Antibody substitutions against a bacterial Ada domain protein

The surface this antibody Fv covers is largely helical, bordered by loops and short stretches of strand. It belongs to a bacterial Ada DNA repair metal-binding domain-containing protein, and it mixes hydrophobic patches with polar and charged side chains. All structures and outcomes here are model predictions, so experiments could tell a different story.

Target sequence: MWKLLDAQGEPSLSREPGRLGGHRRSKVYGRLDCPAALLALSKGGYRQHRVFFIDEPTAISAGFRPCGRCMVAEYRQWNSENRKQETECSSYHH

Starting Fv: VH: EVQLVQSGAEVKKPGASVKVSCKASGYTSSLNVIHWVRQAPGQGLEWIGGILPAFGFPFYRRKFQGRVTMTADTSTSTVYMELSSLRSEDTAVYYCARPRLLYRHAFHYWGQGTLVTVSS VL: DVQVTQSPSSLSASVGDRVTITCRSSQSLSYDDGKNFLSWYLHKPGKAPQLLIYEGSNRASGVPDRFSGSGSGTDFTLTISSLQPEDFATYYCQQELQTRGTFGQGTKVEIK

Predicted structure:
Amino acid sequence: MWKLLDAQGEPSLSREPGRLGGHRRSKVYGRLDCPAALLALSKGGYRQHRVFFIDEPTAISAGFRPCGRCMVAEYRQWNSENRKQETECSSYHH
Amino acid sequence: EVQLVQSGAEVKKPGASVKVSCKASGYTSSLNVIHWVRQAPGQGLEWIGGILPAFGFPFYRRKFQGRVTMTADTSTSTVYMELSSLRSEDTAVYYCARPRLLYRHAFHYWGQGTLVTVSS
Amino acid sequence: DVQVTQSPSSLSASVGDRVTITCRSSQSLSYDDGKNFLSWYLHKPGKAPQLLIYEGSNRASGVPDRFSGSGSGTDFTLTISSLQPEDFATYYCQQELQTRGTFGQGTKVEIK
């Protein structure tokens, strides 16, 4: 049995291993072999927040965004959607 | 601006099913989860589940697993929630809702509500 | 499982009173970027809920300045600085950390 996150962000036991990885605190998901994620894992600290998902719709439903480095097409769609919504709702400037 | 418009009130007998629709207008995205929340008389707000329309991907609170089905028709920007094996305690106002921004799960937009009454 | 509990369950107040409502979470709702993932809603019979506060302290568009949210970690407060006639309603907190929309049990604010 494998420990994954479900679409509600709750721990769940699965007979199948996760197909995607994520970082619980940044809310980013990506490929298991993402170079940025693997580098972060080698440095420590990242590992305690590492989570796994069975598939992309599960990760998205759990509130994670696609990695801008290893899931570029998905990230571009997500980012385009955020910019459209932000434009309609008046943006903050810092 | 985004509007969520729900189907009209329903009266059902115990054991029946009800299907409530929620149509989005204004700016909409199939990558936003549409949530369903209900309030029974004298009770608080209760989350039922949600659907990610781009993937036809529903997920439900465990309490409703097996009785609820959520579907989406992205061509009409409409989602549906069907609740089966109705009981008197399912009498409630049912709301659809969704976030404005990708900041988690704060529901900026709400449908007007659909009263479902389950009585003998 | 993130649970949230509101206090009090109900209160009676007069127009002009300062009202505070608290929400306690079973887990920290603080995020790495300093945001606090708790929202507050106002709900009147016959109307849809209205988002008041998101991310712990940000007022939603169109919400009057008399509403403020504060707190961090597990303890959060909604404050209405000077209660108005339209503020008699039930108030709910909700954790924003997980997709599962966990609402508090509600706080009914009634006219004294």

Numbering is sequential along each chain, not by an antibody scheme. Antibody residues are marked VH or VL, and unmarked residues belong to the target. At the start, CDR-H2 covers the helix around Pro57, CDR-H1 and CDR-H3 meet the helical stretch from Gln77 to Cys89, and VL reaches Gln8 and Arg25. Each variant is compared with its parent, the best design so far.

The first variant combines VH Tyr27Asn with VL Thr99Val and comes out behind in the prediction. In the parent, VH Tyr27 hydrogen-bonds to Glu81 and lies against Lys84 and Gln85, while VL Thr99 hydrogen-bonds to the backbone of Ala7 and Ser61. Asparagine lacks tyrosine's reach and valine lacks threonine's hydroxyl. Either loss could matter, but the variant's pose is too uncertain to tell.

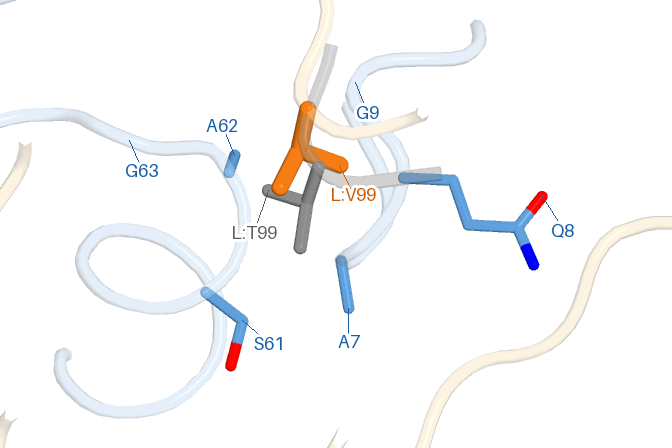
VL Thr99Val near Ala7, Gln8 and Ser61, with the old side chain in gray, the new one in orange and target residues in blue. Dashes in these pictures mark polar contacts in a single prediction; the text counts only contacts that most of the models share.

VH Leu101Lys with VL Thr99Ser also scores below the parent. VH Leu101 originally rests against Gln85 and Glu86. Lysine adds a charge there, while serine keeps the hydroxyl of VL Thr99 and drops its methyl group. No reliable pose emerges, and the two effects cannot be separated.

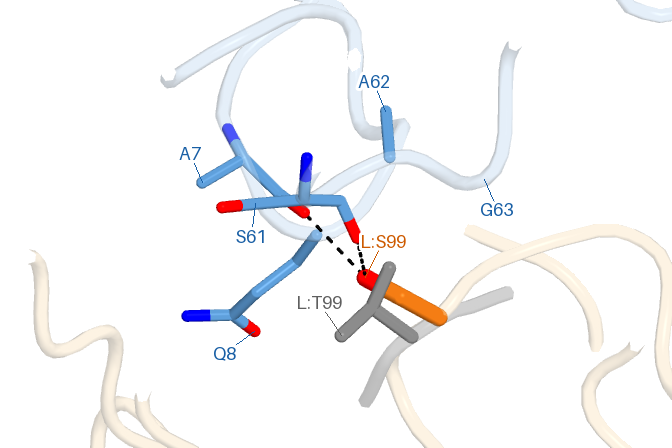
VL Thr99Ser beside Ala7, Gln8 and Ser61.

With VH Leu102Asn alone, the modelled interaction gets weaker. This CDR-H3 leucine sits against Trp78 and Asn82. The new contacts are uncertain, but a polar amide is probably a poorer partner for the tryptophan ring than a hydrocarbon of similar size.

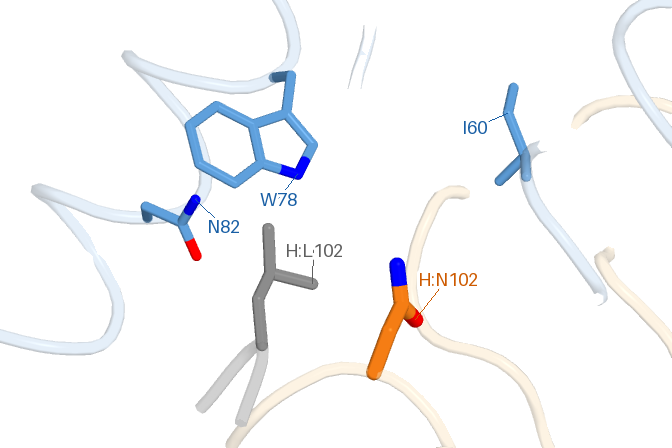
VH Leu102Asn laid onto the parent's pose, with Ile60, Trp78 and Asn82.

Pairing VH Asn32Tyr with VL Phe37Tyr has a positive predicted effect. VH Asn32 hydrogen-bonds to Gln85, whereas the tyrosine bonds to Glu81, which VH Ser29 releases. CDR-H3 adjusts too, with VH Leu101 meeting Asn82 and VH Leu102 meeting Glu81. VL Tyr37 only grazes Lys27, where phenylalanine has no steady contact. The larger contact changes are in VH, though neither substitution is tested alone. Both carry forward.

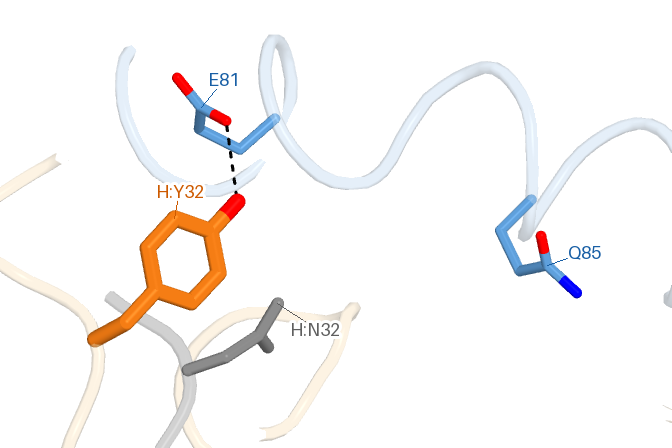
VH Asn32Tyr with Glu81 and Gln85.

VL Asp32Gly scores far below this new parent. The CDR-L1 aspartate lies against Arg25, forming a salt bridge and a backbone-to-backbone hydrogen bond with it. Glycine removes the charge and may loosen the loop, a plausible explanation although the variant cannot be placed with confidence.

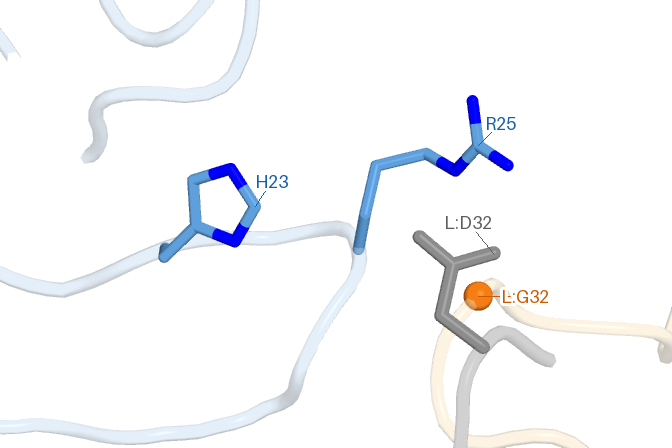
VL Asp32Gly beside His23 and Arg25.

Combining VL Asp32Tyr with VL Tyr54Leu weakens the modelled interaction. Tyrosine cannot replace the salt bridge to Arg25, while the framework residue VL Tyr54 has no stable target contact to lose. The missing charge is the likelier cause, but the pose is unresolved and an indirect framework effect remains possible.

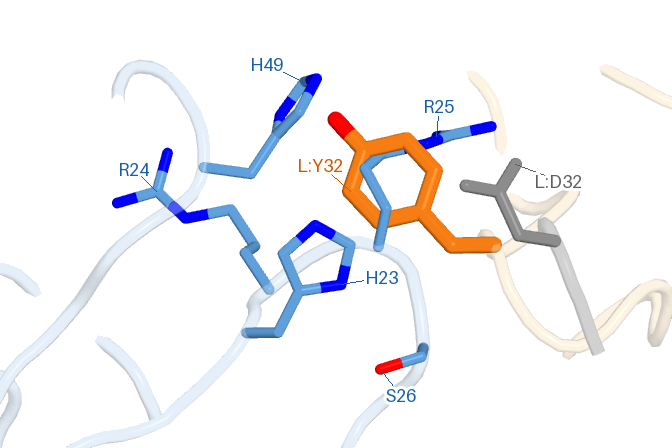
VL Asp32Tyr overlaid on the parent's pose, near Arg24, Arg25 and His49.

VH Leu102Asn together with VL Asp32Gly comes out far behind in the prediction. The pair removes both the leucine that lies against Trp78 and Glu81 and the aspartate that pairs with Arg25. There is no dependable pose, but the result agrees with each substitution's earlier showing.

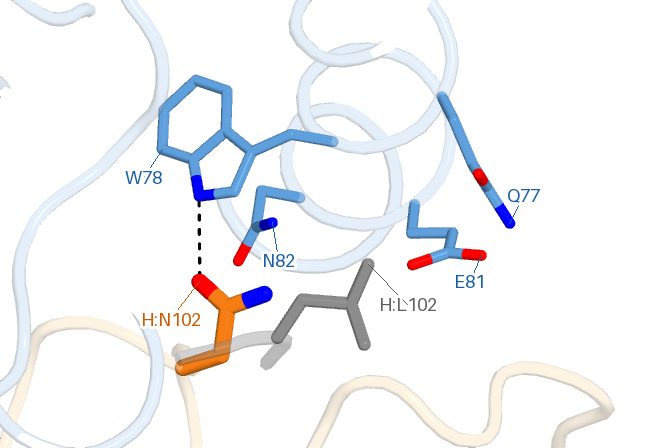
VH Leu102Asn among Gln77, Trp78, Glu81 and Asn82.

When VH Leu102Asn is made by itself on this parent, the predicted effect is strongly negative. Here the leucine touches Trp78 and Glu81, and its backbone hydrogen-bonds to Trp78 and Asn82. The penalty is larger than in the starting design, perhaps because the loop now depends more on this anchor. Where the asparagine would sit remains unclear.

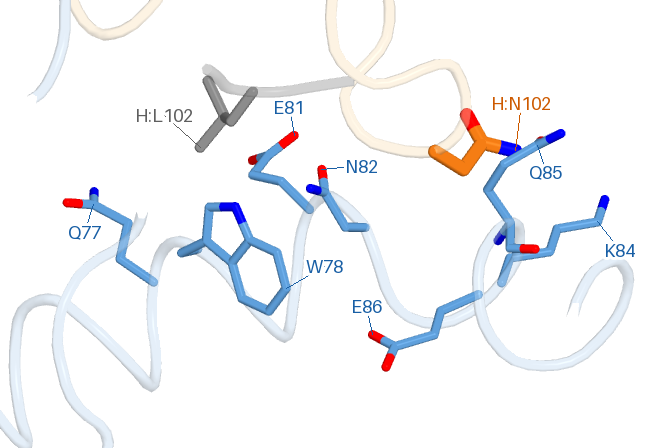
VH Leu102Asn placed on the parent's pose, with Trp78, Glu81, Asn82 and Gln85.

A variant carrying VL Asp32Gly and VL Arg100Ala scores far below the parent. VL Arg100 contacts Gln8 and forms a salt bridge with Glu10, so both Glu10 and Arg25 lose a charged partner. The pose is uncertain, and because the glycine substitution is already so costly alone, this says little about the arginine.

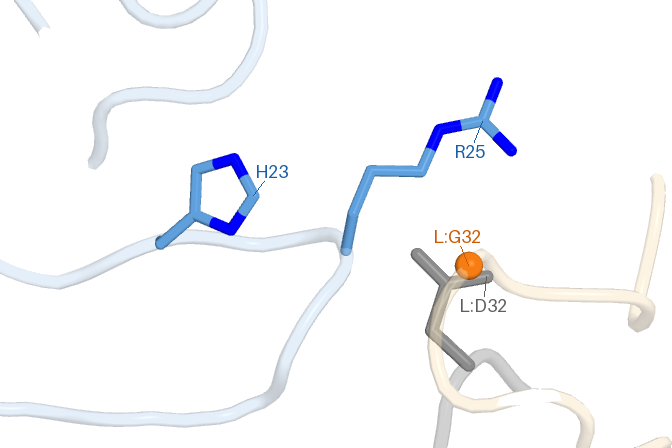
VL Asp32Gly with His23 and Arg25.

With VH Leu31Arg, the modelled interaction gets stronger. Leucine simply rests against Gln77, while arginine keeps that contact and adds a hydrogen bond. A long side chain with a polar tip seems well suited to the glutamine's amide. Nearby, VH Tyr32 settles against Glu81 as VH Tyr27 lets go of it. This variant becomes the parent.

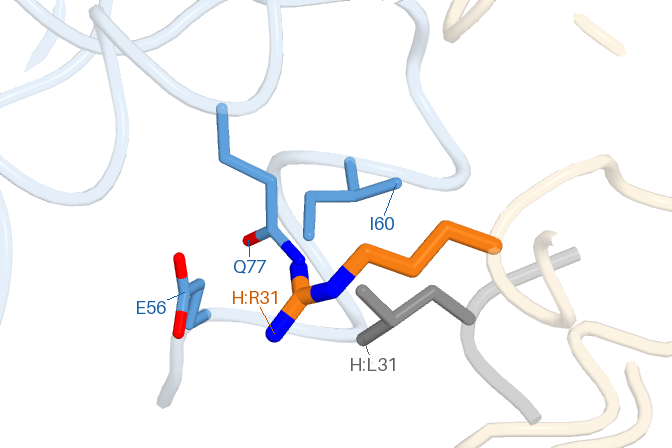
VH Leu31Arg near Glu56, Ile60 and Gln77.

VL Asp32Tyr, now on its own, falls behind in the prediction. The ring lies against Arg25 and His49, but the salt bridge and backbone hydrogen bond to Arg25 are gone. Although some VH contacts shift as well, the simplest reading is that extra surface contact does not repay the lost polar pairing.

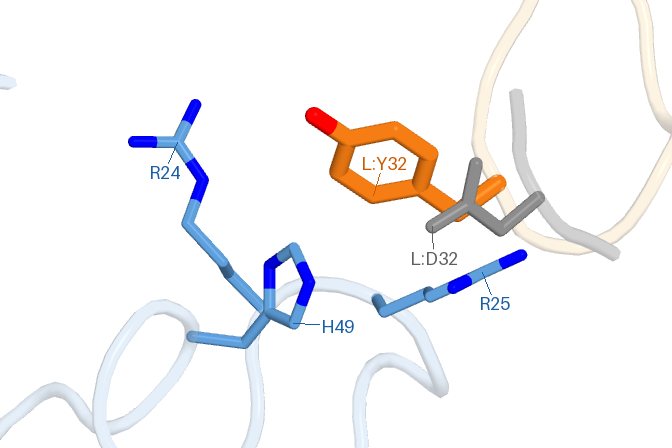
VL Asp32Tyr with Arg24, Arg25 and His49, the parent laid onto the variant's pose.

For VH Arg31His plus VH Phe59Leu, the predicted effect is negative. Histidine hardly reaches Gln77 and loses the hydrogen bond. VH Leu59 touches Ala7 and Gln8, where phenylalanine covers Ala7 and Ser61, and VH Trp47 loses its contact with Gln8. Either shorter side chain could be responsible.

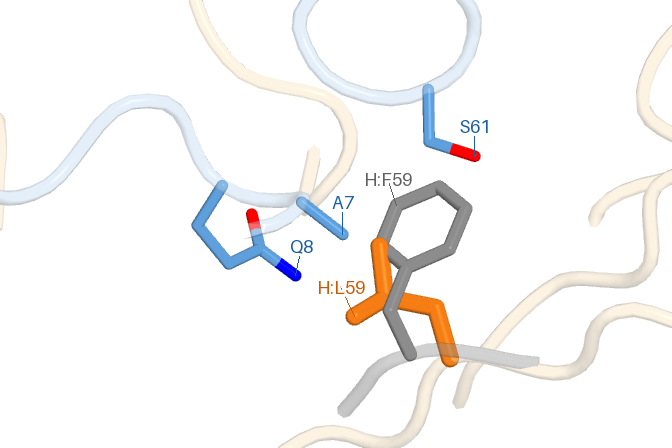
VH Phe59Leu beside Ala7, Gln8 and Ser61.

VH Phe57Leu scores below the parent. The CDR-H2 phenylalanine spans Ala7, Pro57, Thr58 and Ser61, and leucine retains only Pro57. Both side chains are hydrophobic, so the breadth of the ring appears to be what counts.

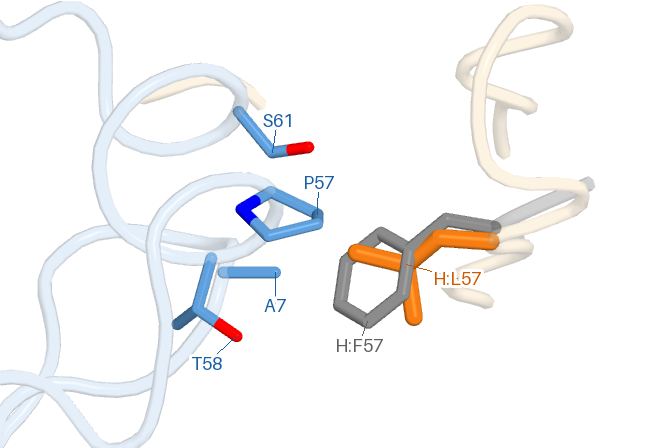
VH Phe57Leu with Ala7, Pro57, Thr58 and Ser61.

Making VL Tyr31Ala and VL Asp32Lys together gives a weaker modelled interaction. The tyrosine lies along Arg24, Arg25 and Lys27, whereas alanine just brushes Arg25. VL Lys32 still touches Arg25, but it loses the salt bridge and backbone hydrogen bond and brings positive charge to a basic patch. Both changes may contribute.

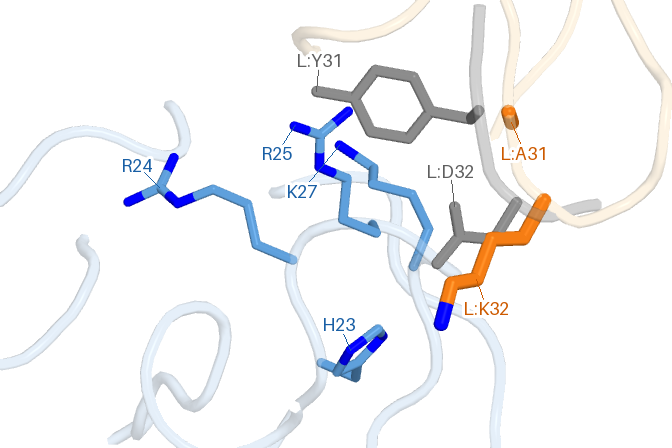
VL Tyr31Ala and VL Asp32Lys near Arg24, Arg25 and Lys27.

VH His105Phe comes out ahead in the prediction. Histidine contacts only Gly63, while phenylalanine covers Ala62 as well. Such small residues leave room for a flat, nonpolar ring to approach closely, which may explain the gain even though VL Thr99 eases away from Ser61. The substitution is kept.

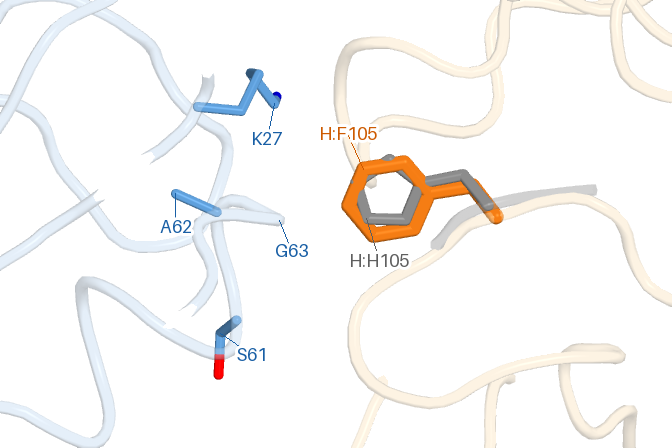
VH His105Phe with Lys27, Ser61, Ala62 and Gly63.

Reverting with VH Asn in place of tyrosine (VH Tyr32Asn) and adding VH Leu102Ser makes the modelled interaction much weaker. The asparagine gives up Glu81 to VH Ser29 and scarcely meets Gln85. VH Ser102 hydrogen-bonds to Trp78 and Asn82, but the leucine's packing disappears, and neighbouring VH Tyr103 loses Ile60, Arg65 and Pro66. New hydrogen bonds apparently cannot offset these losses, though the cost cannot be divided between the substitutions.

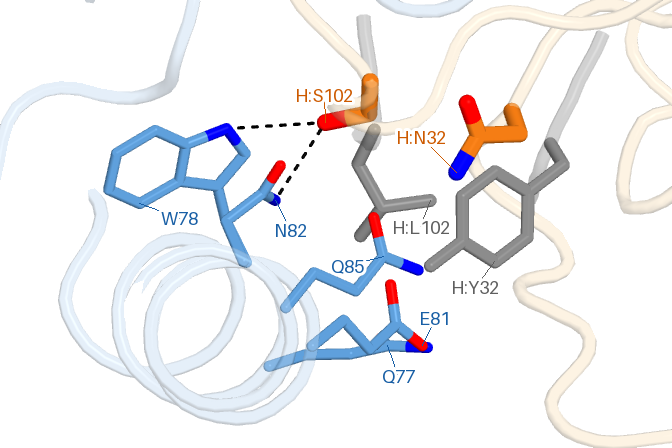
VH Tyr32Asn and VH Leu102Ser with Trp78, Glu81, Asn82 and Gln85.

VH Phe57Gly with VL Thr99Ala has a large negative predicted effect. Glycine removes the whole ring spanning Ala7 and the Pro57 helix, while VL Thr99 makes only faint contacts in this parent. That points toward the phenylalanine, but only as an inference from a double variant with no trustworthy pose.

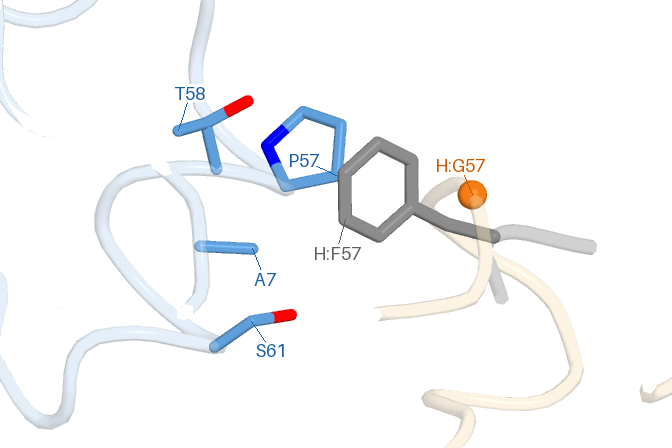
VH Phe57Gly superimposed on the parent's pose, with Ala7, Pro57, Thr58 and Ser61.

The combination of VL Ser30Leu and VL Gln98Asn scores above the parent. VL Ser30 makes a backbone hydrogen bond to Arg25, which the leucine only skims. VL Gln98 hydrogen-bonds to Glu10, whereas asparagine rests against Gln8. Elsewhere, VL Ser61 comes against Cys89 and forms a backbone hydrogen bond with it. The local contacts do not readily explain the gain, and neither substitution can take the credit alone. Both are kept.

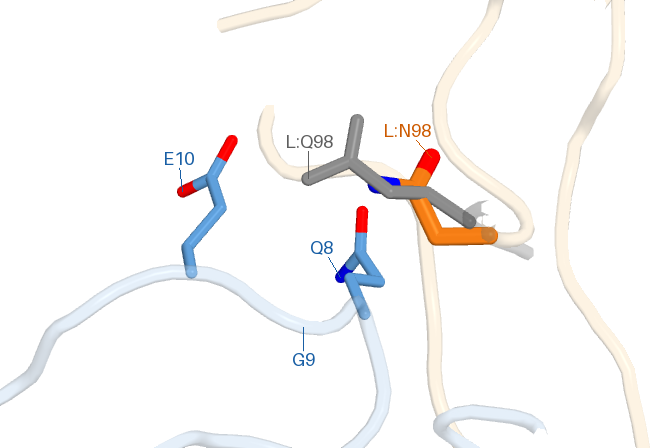
VL Gln98Asn beside Gln8, Gly9 and Glu10.

That variant is the best of the series and comes out far ahead of the start in the prediction, with a confidently modelled interface. It carries VH Leu31Arg, VH Asn32Tyr, VH His105Phe, VL Ser30Leu, VL Phe37Tyr and VL Gln98Asn.

Final Fv: VH: EVQLVQSGAEVKKPGASVKVSCKASGYTSSRYVIHWVRQAPGQGLEWIGGILPAFGFPFYRRKFQGRVTMTADTSTSTVYMELSSLRSEDTAVYYCARPRLLYRFAFHYWGQGTLVTVSS VL: DVQVTQSPSSLSASVGDRVTITCRSSQSLLYDDGKNYLSWYLHKPGKAPQLLIYEGSNRASGVPDRFSGSGSGTDFTLTISSLQPEDFATYYCQQELNTRGTFGQGTKVEIK

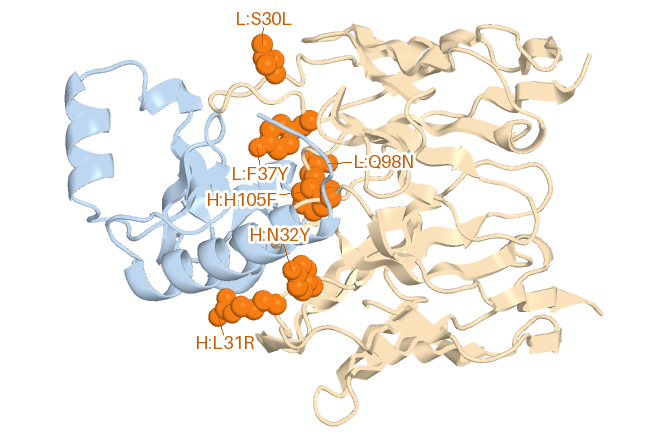
The final complex, with the target in pale blue, the Fv in pale orange and side chains that differ from the start as orange spheres.

Against this target, the predictions favor hydrophobic side chains on the helices and matched polar partners around them. The clearest support is for leucine at VH 102 against Trp78, phenylalanine at VH 57 across Pro57 and Ser61, phenylalanine at VH 105 over Ala62 and Gly63, aspartate at VL 32 paired with Arg25, and arginine at VH 31, which reaches both Gln77 and Glu56 in the final model. Tyrosines at VH 32, by Glu81, and VL 31, by Arg25 and Lys27, also look useful, though their evidence comes from paired substitutions, as does that for the retained VL changes.

The predictions disfavor shrinking the ring at VH 57, putting a small polar residue at VH 102, and removing or reversing the negative charge at VL 32. At these positions, no replacement tried makes up for the original side chain, even when it brings new contacts of its own.